# A minibinder for a helix-turn-helix protein from the Bacteroidota/Chlorobiota group

An asparagine stands out among the leucines and alanines of this target's C-terminal helix, offering a polar amide on a largely nonpolar stretch of the binding site. The target was a helix-turn-helix domain-containing protein from the Bacteroidota/Chlorobiota group, and the sequence used may represent only one of its domains.

Target sequence: MNSLGERIRNLRESKDLLLGQVTAYLEIDTALLSKMERGARRLTREQVVALSKHFGVDEKDLLTLWLSDKILNSVKDDKYAALALNKATELLTNKA

Starting binder sequence: SSLGEMSYEELLQRARRLLRRFRRKAEAAGDTENLQIADAIASSIDRLEEAVKRGFDEDAAKVLLRVIIVILERDIRRIDAQ

Computed backbone of the complex, before any changes:
Amino acid sequence: MNSLGERIRNLRESKDLLLGQVTAYLEIDTALLSKMERGARRLTREQVVALSKHFGVDEKDLLTLWLSDKILNSVKDDKYAALALNKATELLTNKA
Amino acid sequence: SSLGEMSYEELLQRARRLLRRFRRKAEAAGDTENLQIADAIASSIDRLEEAVKRGFDEDAAKVLLRVIIVILERDIRRIDAQ
């Protein structure tokens, strides 16, 4: 899953920006940003926040995609992923 | 890949459609382990929906629903490969 990278590419293209115009802001090269947009590299939290400022979107919108991708990467192809997710969901949604 | 652009309601509906497909395949195969997995996923979806009704953060629920969808797609592919 590469939901953050796809979102970043869509934002960049919707503003008619080339990779180089975004990389100048982030101080990374175009090859690295291209890999991040395709999901071959993960962004740091700081880079995601910087992108949200650059594109003028709420950082929550990008960080939720980033976290979704991180969770999926953590479970990989584990056969117990669904059971682990069920327990995590229970813990996260349990309210007094 | 529109998964990152989907609304909470769209994600919920997609997760439930995939769950029905996965459960039907597990039932047809007589696969009790996958039926237990389907029950766990069903519980997760139901808990998330109820939690959102009580004020749980909808964006957090979207994160979990996207994870559920990817897991379901992989588990369907695993059954189909048997």

All structures here were computed, and each change in binding is a model's prediction for that variant's interface, not a measurement.

The binder had 82 residues. Its helix 2 lay along the target's C-terminal helix, where that asparagine, N86, sits. Its helix 3 ran across target T64, L65, S68, I71, L72 and L85, and its N-terminal loop reached target R7. Each step made one or more replacements in the template, meaning the best design so far, and was compared with it.

## The binder's loops and the helix positions near them

Step 1 combined E5Y and F56L, both in loops, with D59G and V63L in helix 3, and the variant was predicted to bind more weakly. In the template, binder E5 and D59 formed salt bridges with target R7 and K60. Binder F56 lay against target L92 and T93, and V63 against target T64 and S68. The variant could not be placed reliably on the target, so its new contacts are unknown. Losing the charge pairs, or putting flexible glycine in a helix, may have hurt, but no single replacement could be blamed.

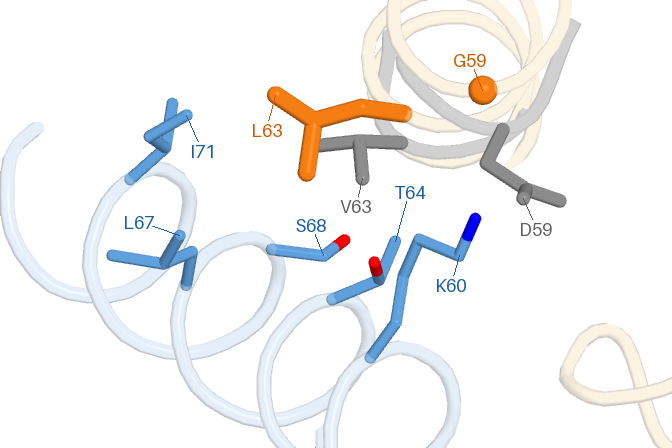
V63L and D59G near target K60, T64 and S68, with old side chains in gray, new ones in orange and target residues in blue. Dashes in these pictures mark polar contacts in a single prediction; some don't hold up in repeat predictions, and the text doesn't count them.

Step 2 tried S43N in helix 2, which left predicted binding about the same. The serine had only grazed target N86, whereas the longer asparagine formed a hydrogen bond with it. Two amides pair readily, but an exposed hydrogen bond may gain little over those each already makes with water. The starting design remained the template.

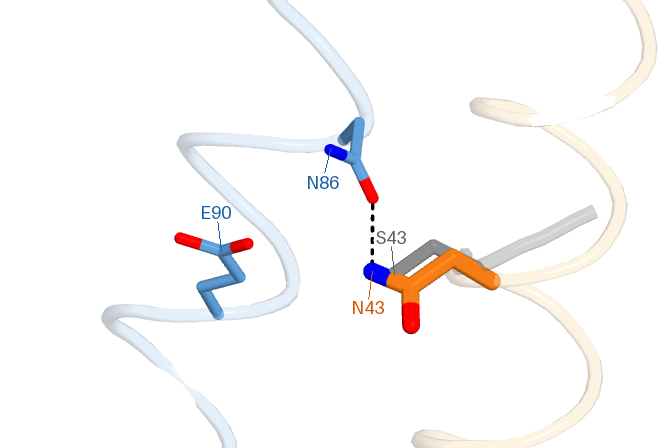
S43N beside target N86 and E90.

With G4A in the N-terminal loop, step 3 also made no real difference to predicted binding. The added methyl group turned a faint contact with target L65 into proper packing, while the neighboring binder E5 lost its salt bridge to target R7. The gain and the loss may have cancelled, and the template was unchanged.

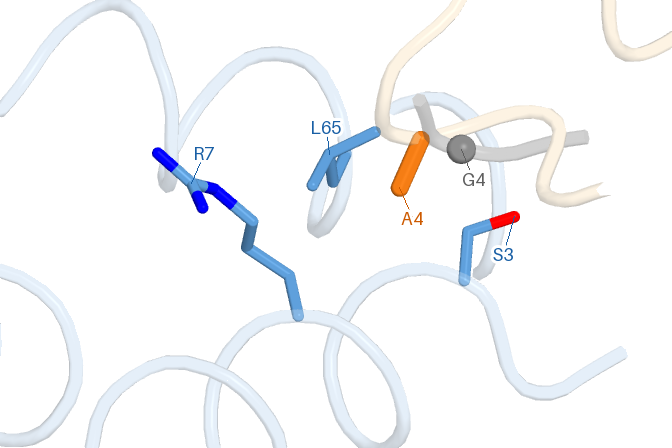
G4A with target S3, R7 and L65.

Step 4 joined G4A and S43N to the loop replacements E5F and F56W, giving a better predicted binder. Binder A4 packed against target S3 and L65, and N43 hydrogen-bonded to target N86 and E90. Binder F5 rested against target R7 and N10 in place of the old salt bridge, while W56 covered target L92 and T93, as the phenylalanine had. Because G4A and S43N had each been neutral alone, the aromatic replacements were plausible contributors, though the four may have worked together. All four entered the new template.

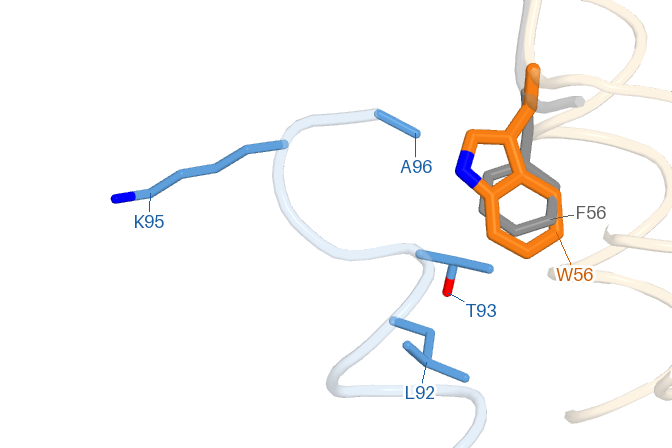
F56W near target L92, T93, K95 and A96.

## The facing sides of helices 2 and 3

In step 5, S44F in helix 2 produced a far poorer predicted binder. The small serine had hydrogen-bonded to target N86 and sat against T89. With phenylalanine, no dependable binding arrangement emerged. The likely reason was that the two helices approach too closely here for a ring, which also cannot replace the hydroxyl's hydrogen bond. Serine was kept.

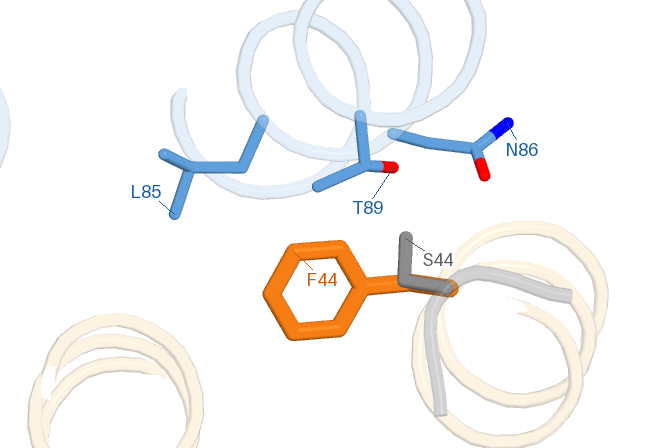
S44F facing target L85, N86 and T89.

Step 6 made K62S in helix 3, and predicted binding was essentially unchanged. Lysine and serine alike only brushed target S68, suggesting that neither length nor positive charge mattered much at this peripheral position. The template retained lysine.

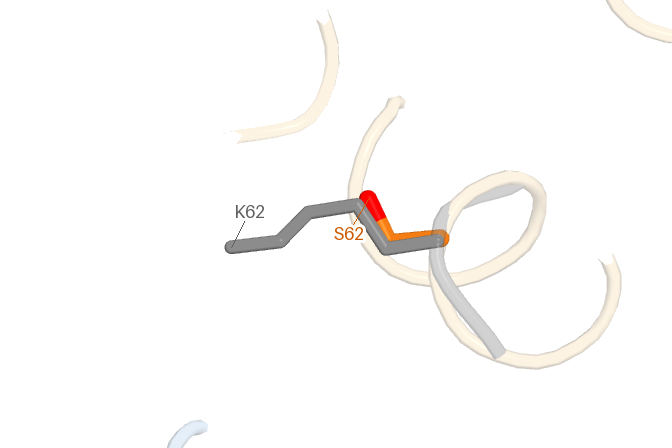
K62S, with no target residue close enough to be drawn.

Step 7 brought together R47I in helix 2 and D59E, R66Y and V67I in helix 3; this design was predicted to bind more weakly. Binder R47 had hydrogen-bonded to target T93 and N94, whereas isoleucine could only pack, against target T89, E90 and T93. Binder E59 still touched target K60 but lacked the salt bridge, and it lay near the like charge of target D61. Binder Y66 met target L72, giving up the arginine's contact with L65 and its hydrogen bond to S68. Binder I67 also shifted from target S68 toward L72. The loss of polar pairings was a plausible cause, although this step could not separate the replacements. None was kept.

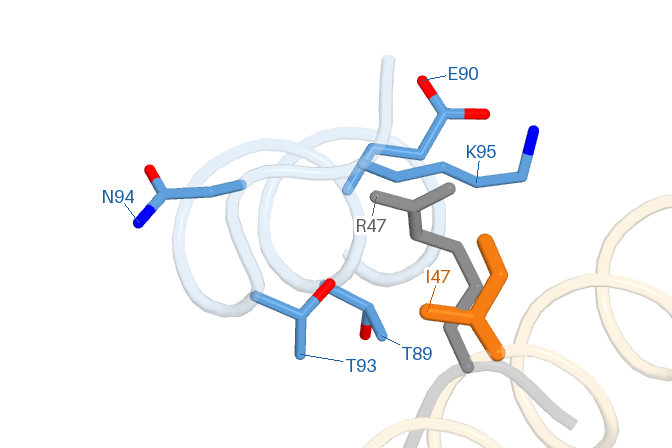
R47I beside target T89, E90, T93 and N94.

Step 8 tested V67I alone, and it too was a poorer predicted binder. Valine had nestled among target S68, I71 and L85. Isoleucine kept L85 and reached L72 but left the other two. Binder R66 also lost its packing against target L65 and S68, and binder R54 its hydrogen bond to the target T93 backbone. One extra carbon apparently disturbed a snug fit, which may account for part of the previous result. Valine stayed.

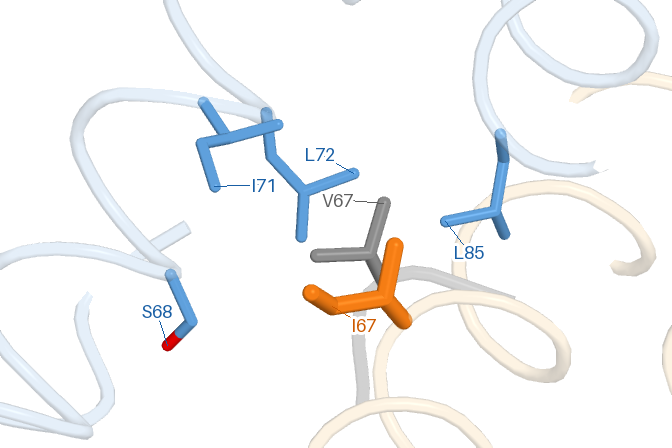
V67I among target S68, I71, L72 and L85.

## Around target L83, L85 and L72

Step 9 introduced A40I in helix 2, with little change in predicted binding. Alanine had touched only target N86. Isoleucine extended the packing to target A82 and L83, and its backbone hydrogen-bonded to N86. Meanwhile binder N43 lost its hydrogen bond to target E90, and binder S44 and R66 lost packing against target T89 and S68. These losses may have offset the added nonpolar contact, and the replacement was not adopted.

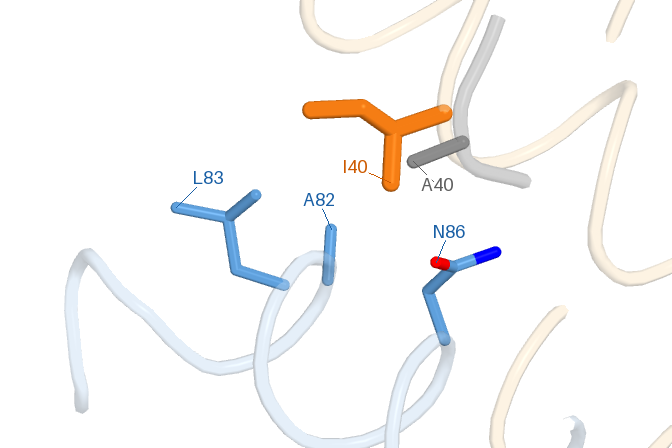
A40I next to target A82, L83 and N86.

At the same position, step 10 made A40Q, and the design was predicted to bind more tightly. Glutamine traded alanine's contact with target N86 for packing against L83 and a hydrogen bond to that residue's backbone. Elsewhere, binder R47 formed a salt bridge with target E90 as binder N43 let go of it, and binder V63 reached target L67. Since isoleucine had not helped, size alone seemed insufficient; a flexible side chain with a polar tip probably suited this spot better. Q40 was carried forward.

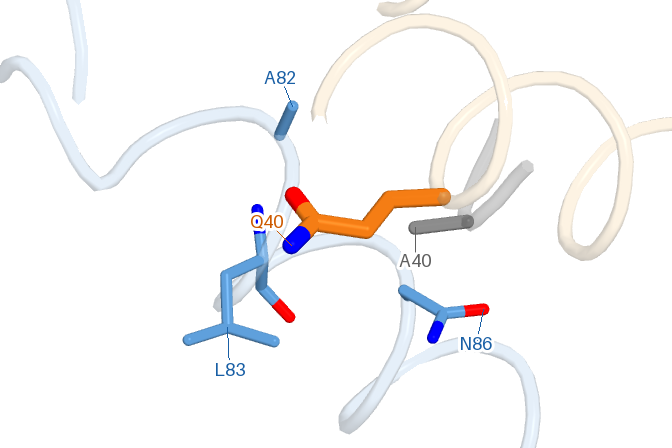
A40Q alongside target A82, L83 and N86.

Step 11, L64Y in helix 3, weakened predicted binding. Leucine had sat just at the limit of contact with target I71, L85, T89 and L92. Tyrosine filled more of that space, packing against L85 and T89 and hydrogen-bonding to target N86. However, binder Q40 lost its bond to the target L83 backbone, R47 its salt bridge with target E90, and L48 its contact with target T89. The ring may have nudged helix 2 out of position, costing more than it added. The template kept leucine.

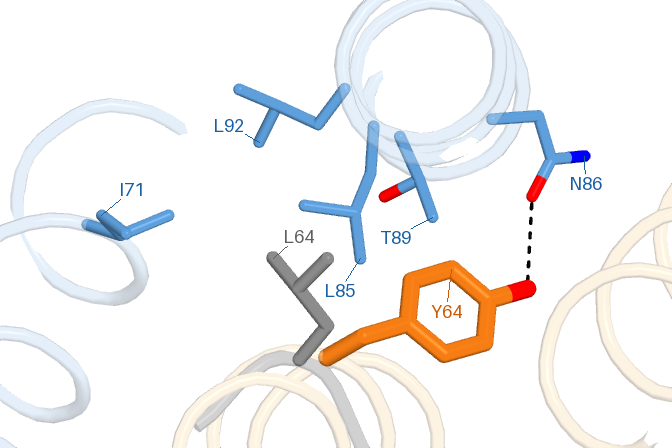
L64Y surrounded by target I71, L85, N86, T89 and L92.

The design from step 12, carrying V70S in helix 3, was a better predicted binder. Valine had packed against target M1 and L72, while serine touched only L72. Binder V67 gained contact with target L72, and binder Q40 with target A82. Removing a branched side chain may have let the helices settle together, but the contacts do not clearly explain the gain. This variant became the template.

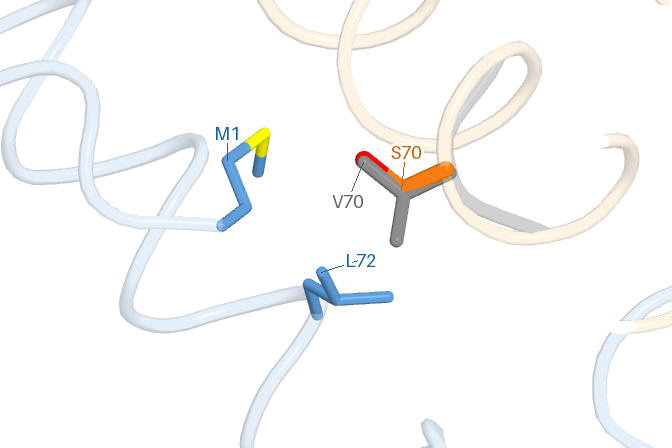
V70S near target M1 and L72.

## The N-terminal loop and the outer contacts

Step 13 restored the original glutamate with F5E, and the result was predicted to bind more weakly. Phenylalanine had lain against target R7 and N10. Glutamate only grazed N10 and did not recover its former salt bridge to R7. An aromatic face can pack well against arginine and amide side chains, and in this design that appeared more useful than an opposite charge. F5 was retained.

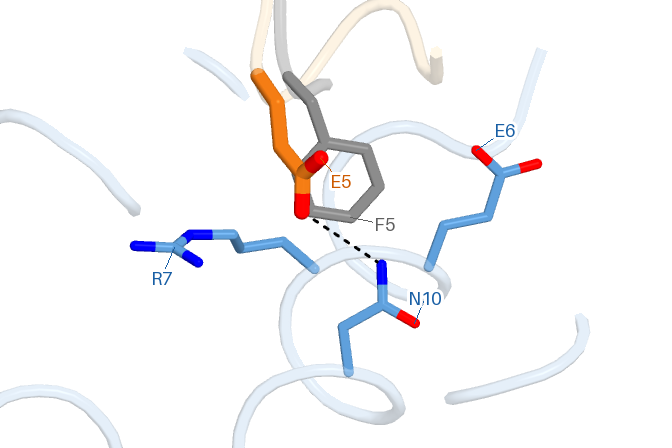
F5E by target E6, R7 and N10.

Step 14 replaced four arginines, with R47N and R54T in helix 2 and R66F and R74Y in helix 3, and the variant was predicted to bind far more weakly. Binder N47 lacked the salt bridge to target E90, and T54 made no lasting contact where arginine had bonded to the target T93 backbone. Binder F66 packed against target T64, L65 and S68 but could not hydrogen-bond to S68. Binder Y74 bonded to target D77 instead of the K76 backbone. The salt bridge between binder D57 and target K60 also disappeared. Arginine's reach and hydrogen-bond donors probably mattered, though the share of each position was unknown. All four arginines stayed.

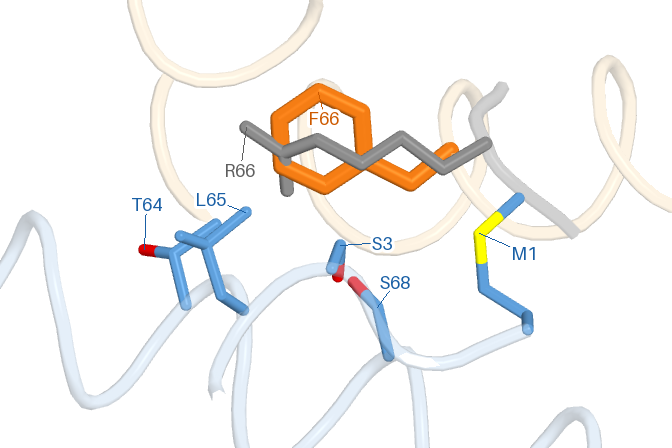
R66F near target T64, L65 and S68.

With F5N, step 15 gave a poorer predicted binder. Asparagine made only glancing contact with target R7 and N10, where the ring had packed against both. A neutral polar residue had now fallen short as well as an acidic one, supporting the inference that the broad ring surface was what helped. The template was unchanged.

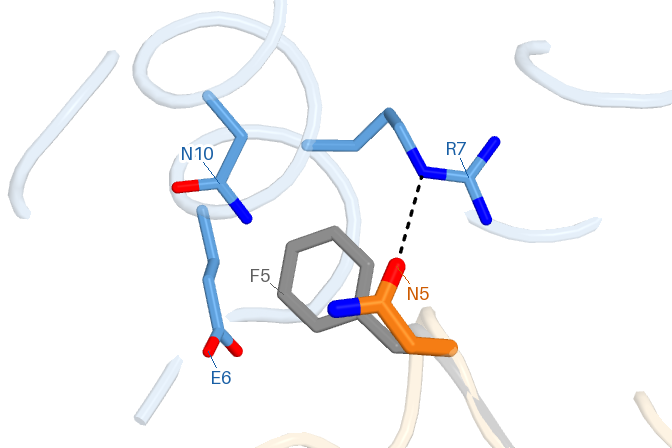
F5N close to target E6, R7 and N10.

Step 16 placed A60E in helix 3, and predicted binding stayed about level. Neither alanine nor glutamate held a persistent contact with the target, so the added charge apparently had no partner. A distant hydrogen bond appeared between binder S2 and target E6, without evident benefit, and alanine was kept.

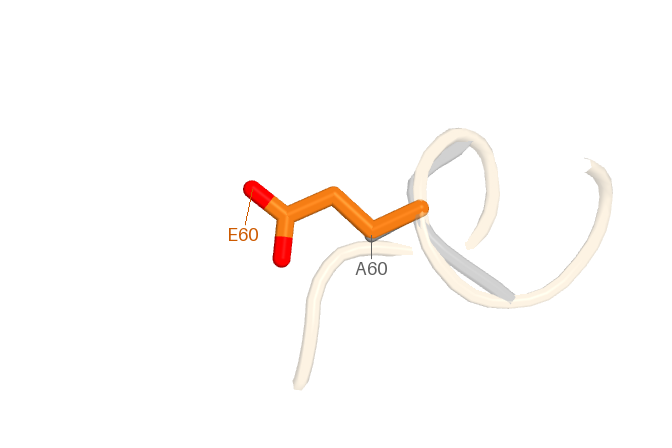
A60E, which has no target residue near enough to be shown.

## The whole interface

The best design was the one from step 12, which differed from the start by G4A, E5F, A40Q, S43N, F56W and V70S. It was predicted to bind far more tightly than the starting design, and its interface was modelled with confidence.

Final binder sequence: SSLAFMSYEELLQRARRLLRRFRRKAEAAGDTENLQIADQIANSIDRLEEAVKRGWDEDAAKVLLRVIISILERDIRRIDAQ

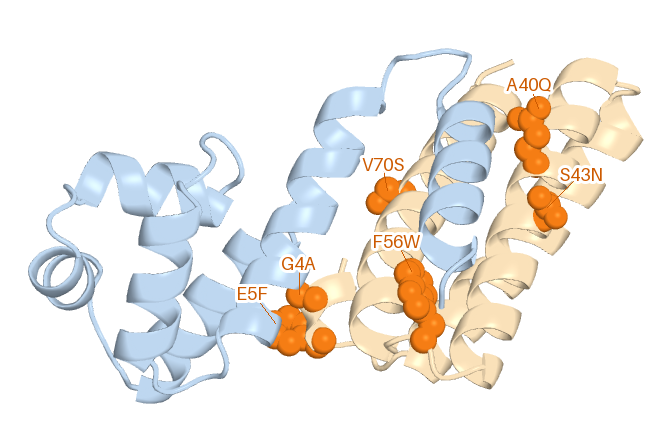
The final complex, with the target in pale blue, the binder in pale orange and the side chains that differ from the start as orange spheres.

The predictions favored a closely fitted center. There, small polar S44 met target N86, V67 sat among target S68, I71, L72 and L85, and leucine was preferred to tyrosine at binder position 64. Binder I41, L48, V63, I68 and I71 supplied the surrounding nonpolar packing. Serine was favored over valine at binder position 70, beside target L72.

Toward the edges, the predictions favored an aromatic ring at binder position 5 against target R7 and N10, and glutamine at position 40 reaching the target L83 backbone. Binder W56 covered target L92, T93 and A96, although its own contribution was never isolated. The best design also kept acidic D57 and D59 beside target K60, and arginines at 47, 54, 66 and 74 for target E90, T93, S68 and K76. Binder positions 60 and 62 tolerated the replacements tried. The changes to avoid, by these predictions, were added bulk at binder positions 44, 64 and 67, a smaller polar residue at position 5, and removal of several outer polar contacts at once.